# Nanobody substitutions against a phage gp6-like head-tail connector protein

Target, the phage gp6-like head-tail connector protein: MATTADQVLSDIKSYLHITWQDENTDKNLTGFINRGMARLQKTAGASLDFTVEDLPRELLFDYVRYANSQALEMFEKNFESELVSLHIEYQANSVDNSGGETTP

Starting nanobody (VHH): EVQLVESGGGLVQPGGSLTLSCAASGFAVSTSFTAWYRQAPGKKRELVAAIVTTGKTAYMDSVKGRFTISRDNAKNSVYLQMNSLRAEDTAVYYCARFDLGDYWSKSWGQGTLVTVSS

This is the structural model for those sequences.
Amino acid sequence: MATTADQVLSDIKSYLHITWQDENTDKNLTGFINRGMARLQKTAGASLDFTVEDLPRELLFDYVRYANSQALEMFEKNFESELVSLHIEYQANSVDNSGGETTP
Amino acid sequence: EVQLVESGGGLVQPGGSLTLSCAASGFAVSTSFTAWYRQAPGKKRELVAAIVTTGKTAYMDSVKGRFTISRDNAKNSVYLQMNSLRAEDTAVYYCARFDLGDYWSKSWGQGTLVTVSS
Repeated sequence: MATTADQVLSDIKSYLHITWQDENTDKNLTGFINRGMARLQKTAGASLDFTVEDLPRELLFDYVRYANSQALEMFEKNFESELVSLHIEYQANSVDNSGGETTP
Repeated sequence: EVQLVESGGGLVQPGGSLTLSCAASGFAVSTSFTAWYRQAPGKKRELVAAIVTTGKTAYMDSVKGRFTISRDNAKNSVYLQMNSLRAEDTAVYYCARFDLGDYWSKSWGQGTLVTVSS
């Protein structure tokens, strides 16, 4: 099923070395996580499991890192090849899309 | 207007080689992602090879080591060198353009048929 932001928030805070509890920080990170998941699933053309230690999770964590550092415009540039690899891997393994890109 | 025109398809024997060409107009291949897809009868169109703006490449596993994607920015063209061809490589091959900002929005060519048969 779809990953929720709550399932990864604690691990992302650890990745970013955020040790404090702050409602505004959690809200901001949750926003970045939701946008990152939407962006990466659109690239893949399929639903992704961000709780598994694999490329989707790695890209999500770095998406949030770049967003949190106000450098999000550099994420797409720095991870071009990984985003293509995500697309290739998941397009080849996707079930028939009902709500995304269709094959002719 | 964006256009992609594939050429170079034909009939070839197993083990043979073929070079596909994609002439692009309306955009620069150096600033876009381009890819070759293929579609065999009754099968989904599948991505075969891609080249990103930096020139790095990616391939589906079944063609790694046999196919090479390249581009010529001066001719605004993309190529697919296909070696050691097999019967399962028989398909219509399509050149496609992507734009990361447009979430893999695609512009397609007409396709060129590759038939691998003895």

The site lay mainly on two helical stretches of the target. One presented Arg39, Lys42 and Thr43. The other ran from the acidic Glu76 and Glu80 through Ser81 to a more hydrophobic patch around Val84, His87 and Ile88, and led into a loop. Residues are numbered sequentially along each chain, not by an antibody scheme. All structures and binding changes described here were computed, not measured.

## 1. T53K

Binder Thr53, in CDR2, formed a hydrogen bond with target Glu80. With lysine there, the mutant was predicted to bind worse than the starting design and could not be placed reliably on the target. Lysine might have paired with glutamate, but its length may have been a poor match for a close contact.

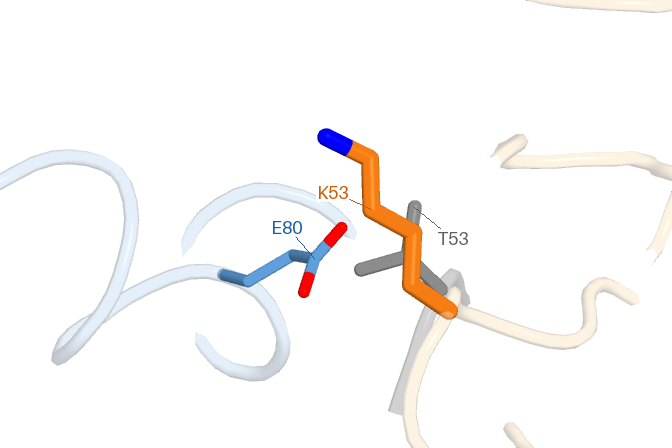
T53K beside target Glu80, with the old side chain gray, the new one orange and target residues blue. These views use one predicted model apiece and draw its polar contacts as dashes; only those that persist from model to model count as bonds in the text.

## 2. T53H

Histidine was next to replace Thr53, the hydrogen-bond partner of target Glu80. Predicted affinity decreased relative to the start, and no dependable binding geometry emerged. Histidine can also form hydrogen bonds, so the difficulty may have been the size or orientation of its ring.

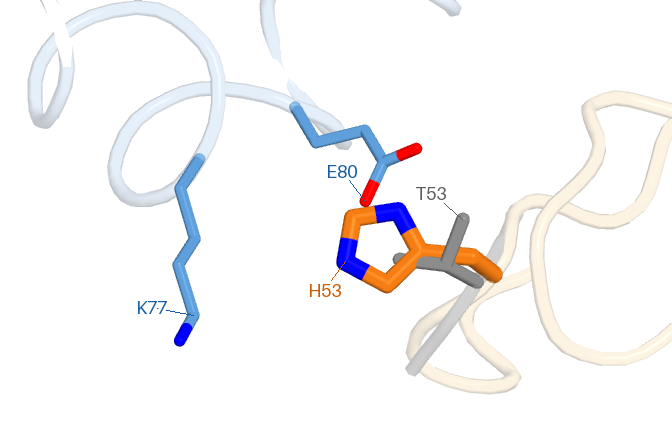
T53H with target Lys77 and Glu80.

## 3. T53K + Y103E

This mutant changed both Thr53, bonded to target Glu80, and CDR3 Tyr103, which lay against target Arg39 and Lys42. The calculation disfavored it, and the start remained the running best. Its placement was uncertain. Whatever attraction the new glutamate had for the two basic residues was apparently too little to rescue T53K.

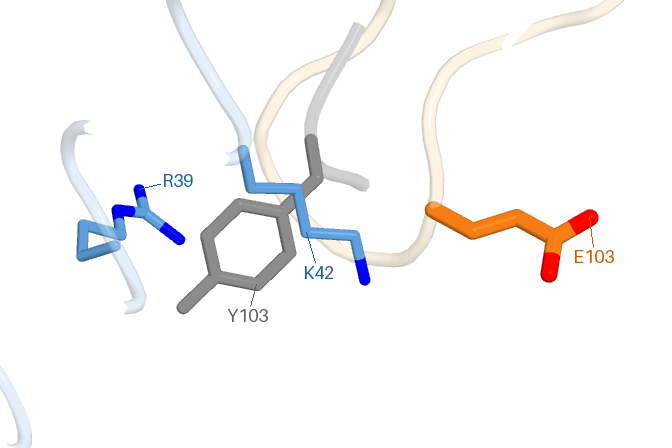
Y103E near target Arg39 and Lys42, with the mutant overlaid on the earlier design's pose.

## 4. Y59I

CDR2 Tyr59, which only grazed target Ile88, became isoleucine. The substitution was expected to reduce affinity. The model gave no trustworthy pose, and so marginal an original contact did not explain the loss.

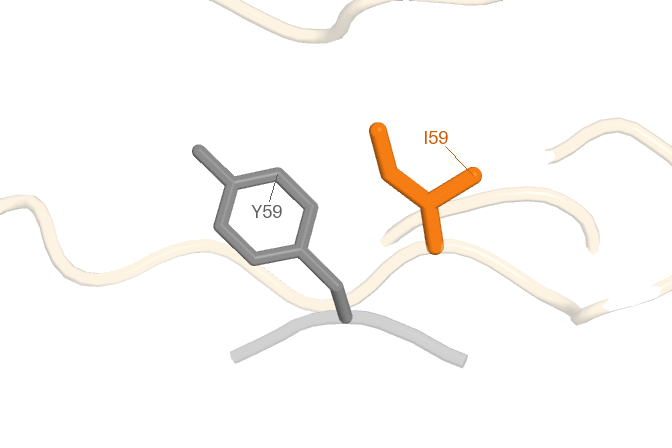
Y59I, with no target residue near enough to be drawn.

## 5. F33K

Phe33 in CDR1 rested on target Glu80 and Val84. Replacing it with lysine left predicted affinity about the same, and the start was retained. Lys33 formed a salt bridge with Glu80 but no longer touched Val84. Elsewhere, binder Phe98 met Val84, Val52 met target Ser81, and Lys44 hydrogen-bonded to the backbone of target Gln91. These gains may have balanced the lost aromatic packing.

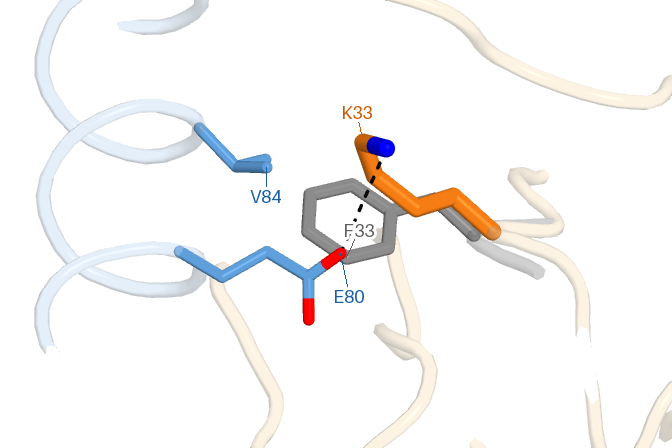
F33K with target Glu80 and Val84.

## 6. F33I + L100I

Isoleucine replaced both Phe33, over target Glu80 and Val84, and CDR3 Leu100, whose backbone hydrogen-bonded to target Arg39. The modelled interface improved, and this mutant became the running best. Ile33 kept both neighbors, while Ile100 lay against Glu80 without the Arg39 bond. A smaller aliphatic group may have fitted better at position 33, although this mutant alone could not separate the two substitutions.

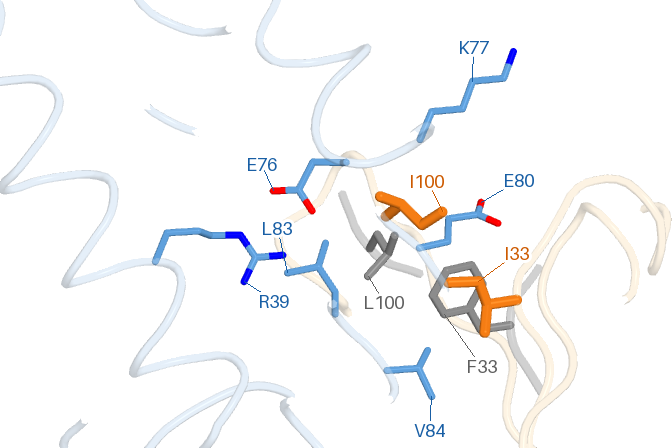
F33I and L100I among target residues including Arg39, Glu80 and Val84.

## 7. T53V + K56V

In the running best, Thr53 hydrogen-bonded to target Glu80 through both backbone and side chain, and Lys56 leaned on target Ser81. With valine at both positions, predicted affinity decreased sharply, and the pose became uncertain. Valine resembles threonine in shape but lacks its hydroxyl, so a lost bond to Glu80 was a plausible cause. K56V may also have contributed.

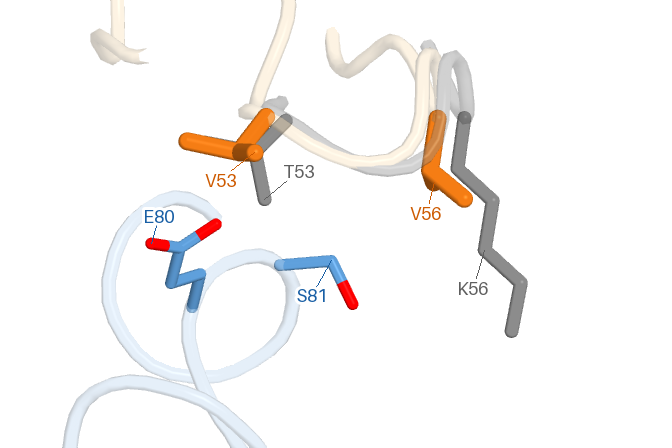
T53V and K56V with target Glu80 and Ser81.

## 8. V52K + I100L

CDR2 Val52, touching target Glu80 and Ser81, became lysine, while Ile100, also against Glu80, reverted to leucine. The mutant was predicted to bind far worse than the running best. No reliable contacts could be assigned, but a long, charged chain may have been hard to bury at position 52, even beside a glutamate.

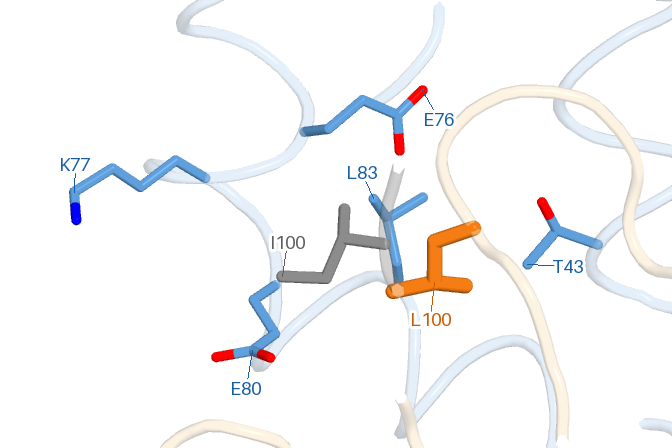
The I100L substitution of this pair, near target Glu76, Glu80 and Leu83.

## 9. V52L + D99T

Val52, against target Glu80 and Ser81, was changed together with CDR3 Asp99, which had no persistent target contact. The calculation was indifferent to the pair, and neither was kept. Leu52 additionally reached target Val84, while Thr99 stayed out of the interface. Position 52 seemed to tolerate a somewhat larger aliphatic group.

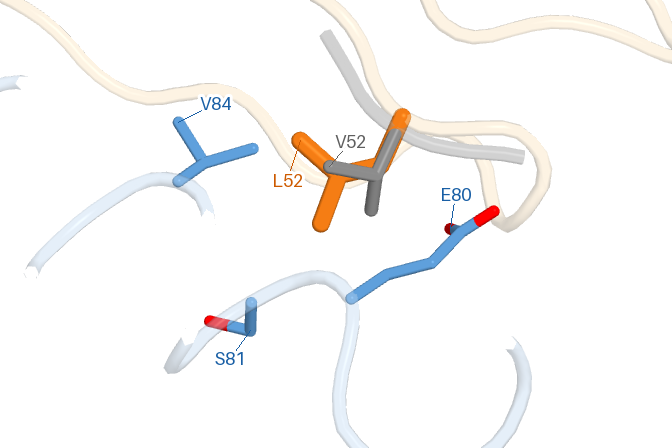
V52L with target Glu80, Ser81 and Val84.

## 10. I100L

Ile100, lying against target Glu80, reverted to leucine on its own. Predicted affinity was essentially unchanged, so isoleucine stayed. Leu100 touched Glu80 and regained the backbone bond to target Arg39. Since this mutant differed from the start only by F33I, that substitution appeared to account for the gain in mutant 6. The result likewise pointed to V52K as the liability in mutant 8.

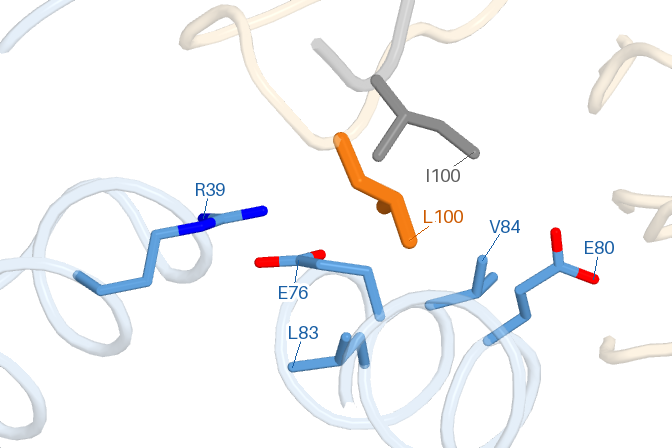
I100L near target Arg39 and Glu80, with the old binder overlaid on the new pose.

## 11. A58L

Ala58 in CDR2 made only glancing contact with target Val84 and Ile88. Leucine there was expected to enhance affinity, and it joined F33I and L100I in the running best. Leu58 spread across target Ser81, Val84 and Ser85, probably filling space along the helix that a methyl group had left empty.

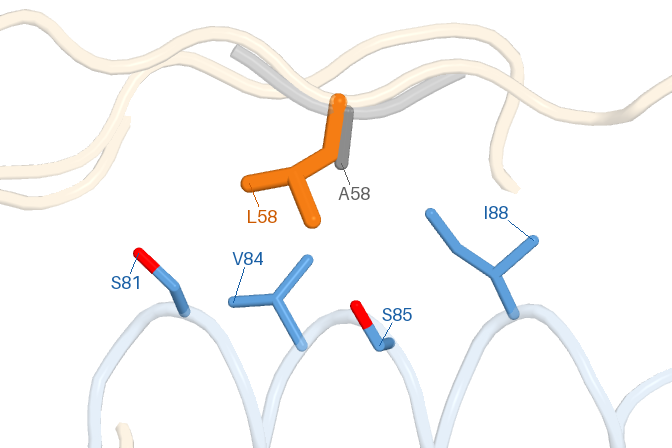
A58L with target Ser81, Val84, Ser85 and Ile88.

## 12. K106A

CDR3 Lys106, which had no lasting contact with the target, was shortened to alanine. The mutant was predicted to bind about as well as the running best and was not carried forward. Ala106 also lacked a partner. Binder Trp104 lost its hydrogen bond to the backbone of target Lys42, apparently at little cost.

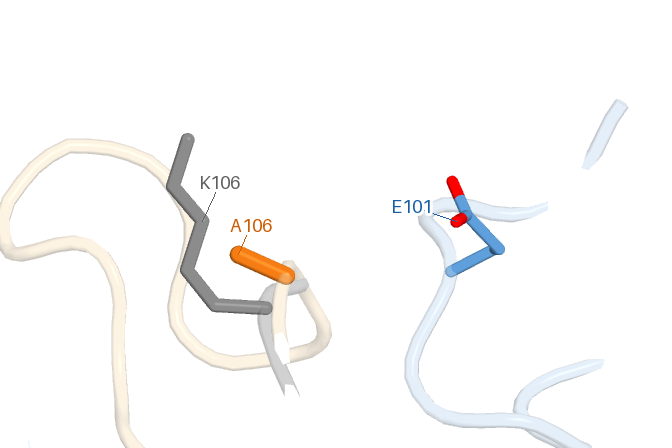
K106A with target Glu101.

## 13. V52H + L58M

Histidine replaced Val52, next to target Glu80, and methionine replaced Leu58, which covered target Ser81, Val84 and Ser85. The modelled interface deteriorated severely, leaving no well-defined pose. A bulky polar residue at 52 may have been the problem, as lysine seemed to be, but the effect of methionine was not isolated.

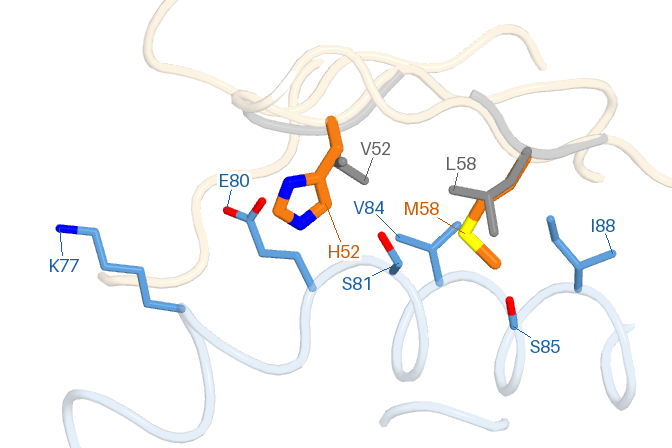
V52H and L58M near target Glu80, Ser81 and Val84, with the mutant overlaid on the earlier design's pose.

## 14. I100L + K106A

This mutant combined substitutions at Ile100, now touching target Glu76 and Glu80, and Lys106, which had no regular partner. Predicted affinity held level, and the running best stood. Leu100 contacted only Glu80, Ala106 remained unengaged, and binder Trp104 again lost its bond to the target Lys42 backbone. Two individually neutral substitutions thus showed no sign of helping each other.

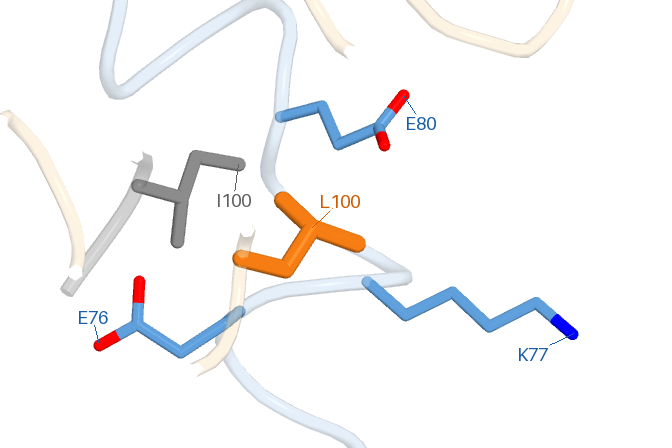
I100L near target Glu76, Lys77 and Glu80, with the old binder overlaid on the new pose.

## 15. L58T + S105H

Leu58, spanning target Ser81, Val84 and Ser85, became threonine, and CDR3 Ser105, with no stable target contact, became histidine. The pair was disfavored by the calculation. Thr58 reached only Val84, which binder Ala50 now also touched, and His105 found no partner. Reduced coverage of the helix was the likelier cause, though S105H could not be excluded.

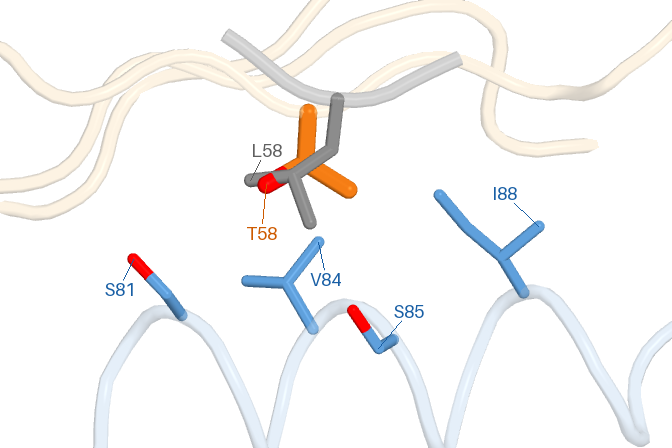
L58T with target Ser81, Val84, Ser85 and Ile88.

## 16. V52L + F98I

Val52 sat against target Glu80, and CDR3 Phe98 against target Val84 and His87. Substituting both made no appreciable difference to predicted affinity, and the mutant was set aside.

Leu52 added target Ser81 and Val84, whereas Ile98 withdrew from the interface. Binder Trp104 gained contact with Val84 and a hydrogen bond to His87, but gave up its bond to the target Lys42 backbone. Binder Lys56 hydrogen-bonded to Ser81, and Leu58 lost target Ser85. The gains and losses may have cancelled.

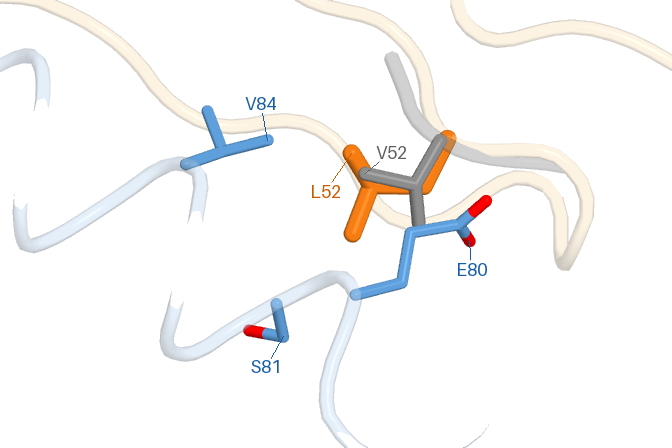
V52L beside target Glu80, Ser81 and Val84.

## 17. V52R

Arginine replaced Val52, the neighbor of target Glu80, with no accompanying change. This was expected to reduce affinity greatly, and the complex could not be modelled with confidence. Together with the lysine, histidine and leucine mutants, it suggested that position 52 needed a compact, nonpolar side chain despite the nearby negative charge.

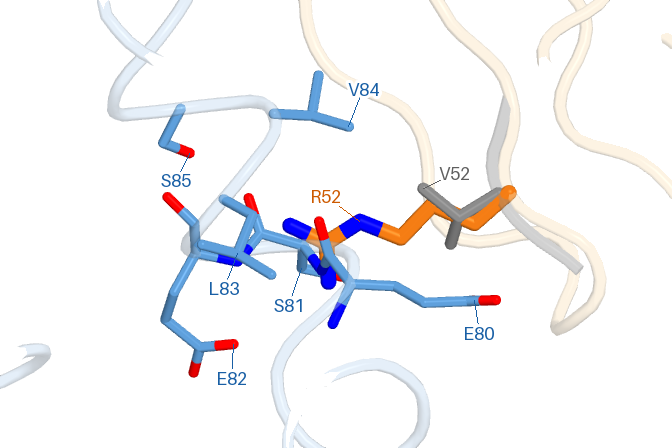
V52R along target Glu80 to Ser85, with the mutant overlaid on the earlier design's pose.

## 18. I100L

Ile100, against target Glu76 and Glu80, was again exchanged for leucine alone, now in the presence of Leu58. The modelled interface was neither better nor worse, and isoleucine was retained. Leu100 shifted onto target Leu83. Its changing partners across mutants suggested that leucine had no single snug seat here.

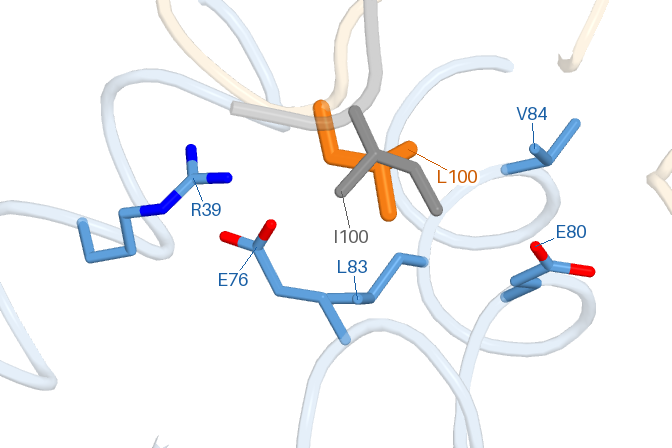
I100L among target residues including Glu76, Glu80 and Leu83.

## 19. F98I + I100N

Phe98, on target Val84 and His87, became isoleucine, and Ile100, on target Glu76 and Glu80, became asparagine. Predicted affinity increased, making this mutant the running best.

Asn100 hydrogen-bonded to target Arg39 through its backbone and side chain, and to both the side chain and backbone of Glu76. Ile98 made no lasting contact. Binder Trp104 settled on target Leu83 and Val84 and traded its bond to the Lys42 backbone for one to His87, much as in mutant 16. Because that mutant also carried F98I and was neutral, the asparagine's polar network was the likelier source of the gain, although I100N was never tested alone.

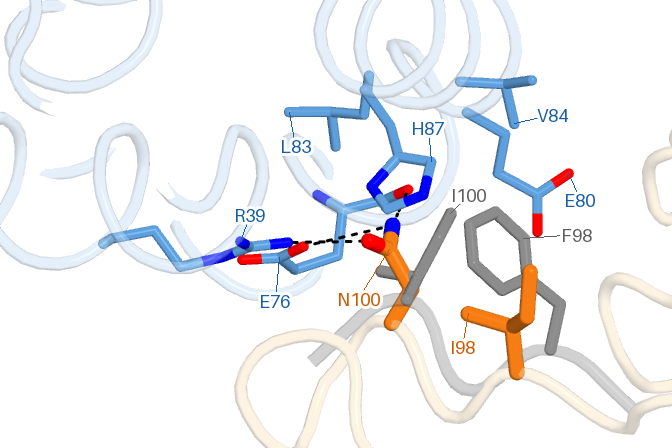
F98I and I100N with target residues including Arg39, Glu76, Val84 and His87.

## The best design

Final sequence: EVQLVESGGGLVQPGGSLTLSCAASGFAVSTSITAWYRQAPGKKRELVAAIVTTGKTLYMDSVKGRFTISRDNAKNSVYLQMNSLRAEDTAVYYCARIDNGDYWSKSWGQGTLVTVSS

Mutant 19, carrying F33I + A58L + F98I + L100N relative to the start, was the best overall. It was predicted to bind far better than the starting design, and its interface was modelled with confidence.

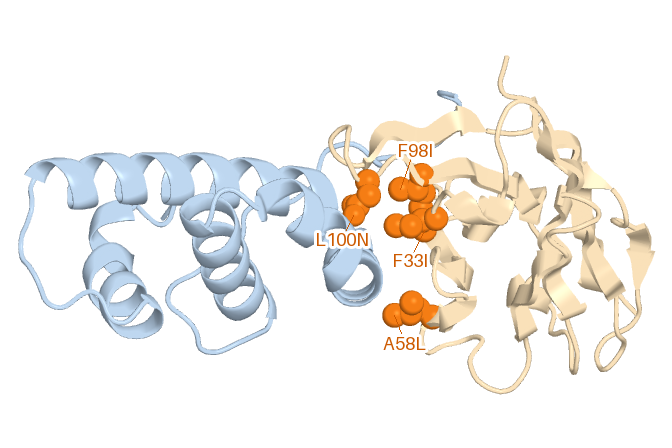
The whole final complex, with the target pale blue, the binder pale orange and side chains that differ from the start as orange spheres.

## What this target wants from a binder

The predictions favored aliphatic coverage of the target helix around Glu80, Ser81 and Val84: isoleucine at binder position 33, valine or leucine at 52, and leucine at 58. Alongside these they favored short polar side chains, with Thr53 bonding to target Glu80 and Asn100, in the company of Ile98, bridging target Arg39 and Glu76.

Aromatic and framework residues completed the modelled interface. Binder Tyr103 lay on target Arg39 and Lys42, and Trp104 on Thr43, Leu83, Val84 and His87. Binder Tyr37 hydrogen-bonded to target His87, Leu47 covered His87 and Ile88, and Lys44 and Trp108 reached the target's loop. None of these was substituted alone, so their importance was inferred from contacts.

The predictions argued against lysine, arginine or histidine at 52, and against lysine or histidine at 53, even with a glutamate close by. Isoleucine at 59 was also disfavored, as were the double mutants containing Val53 or Thr58. Near Glu80, the calculation appeared to reward fit and well-placed hydrogen bonds more than added positive charge.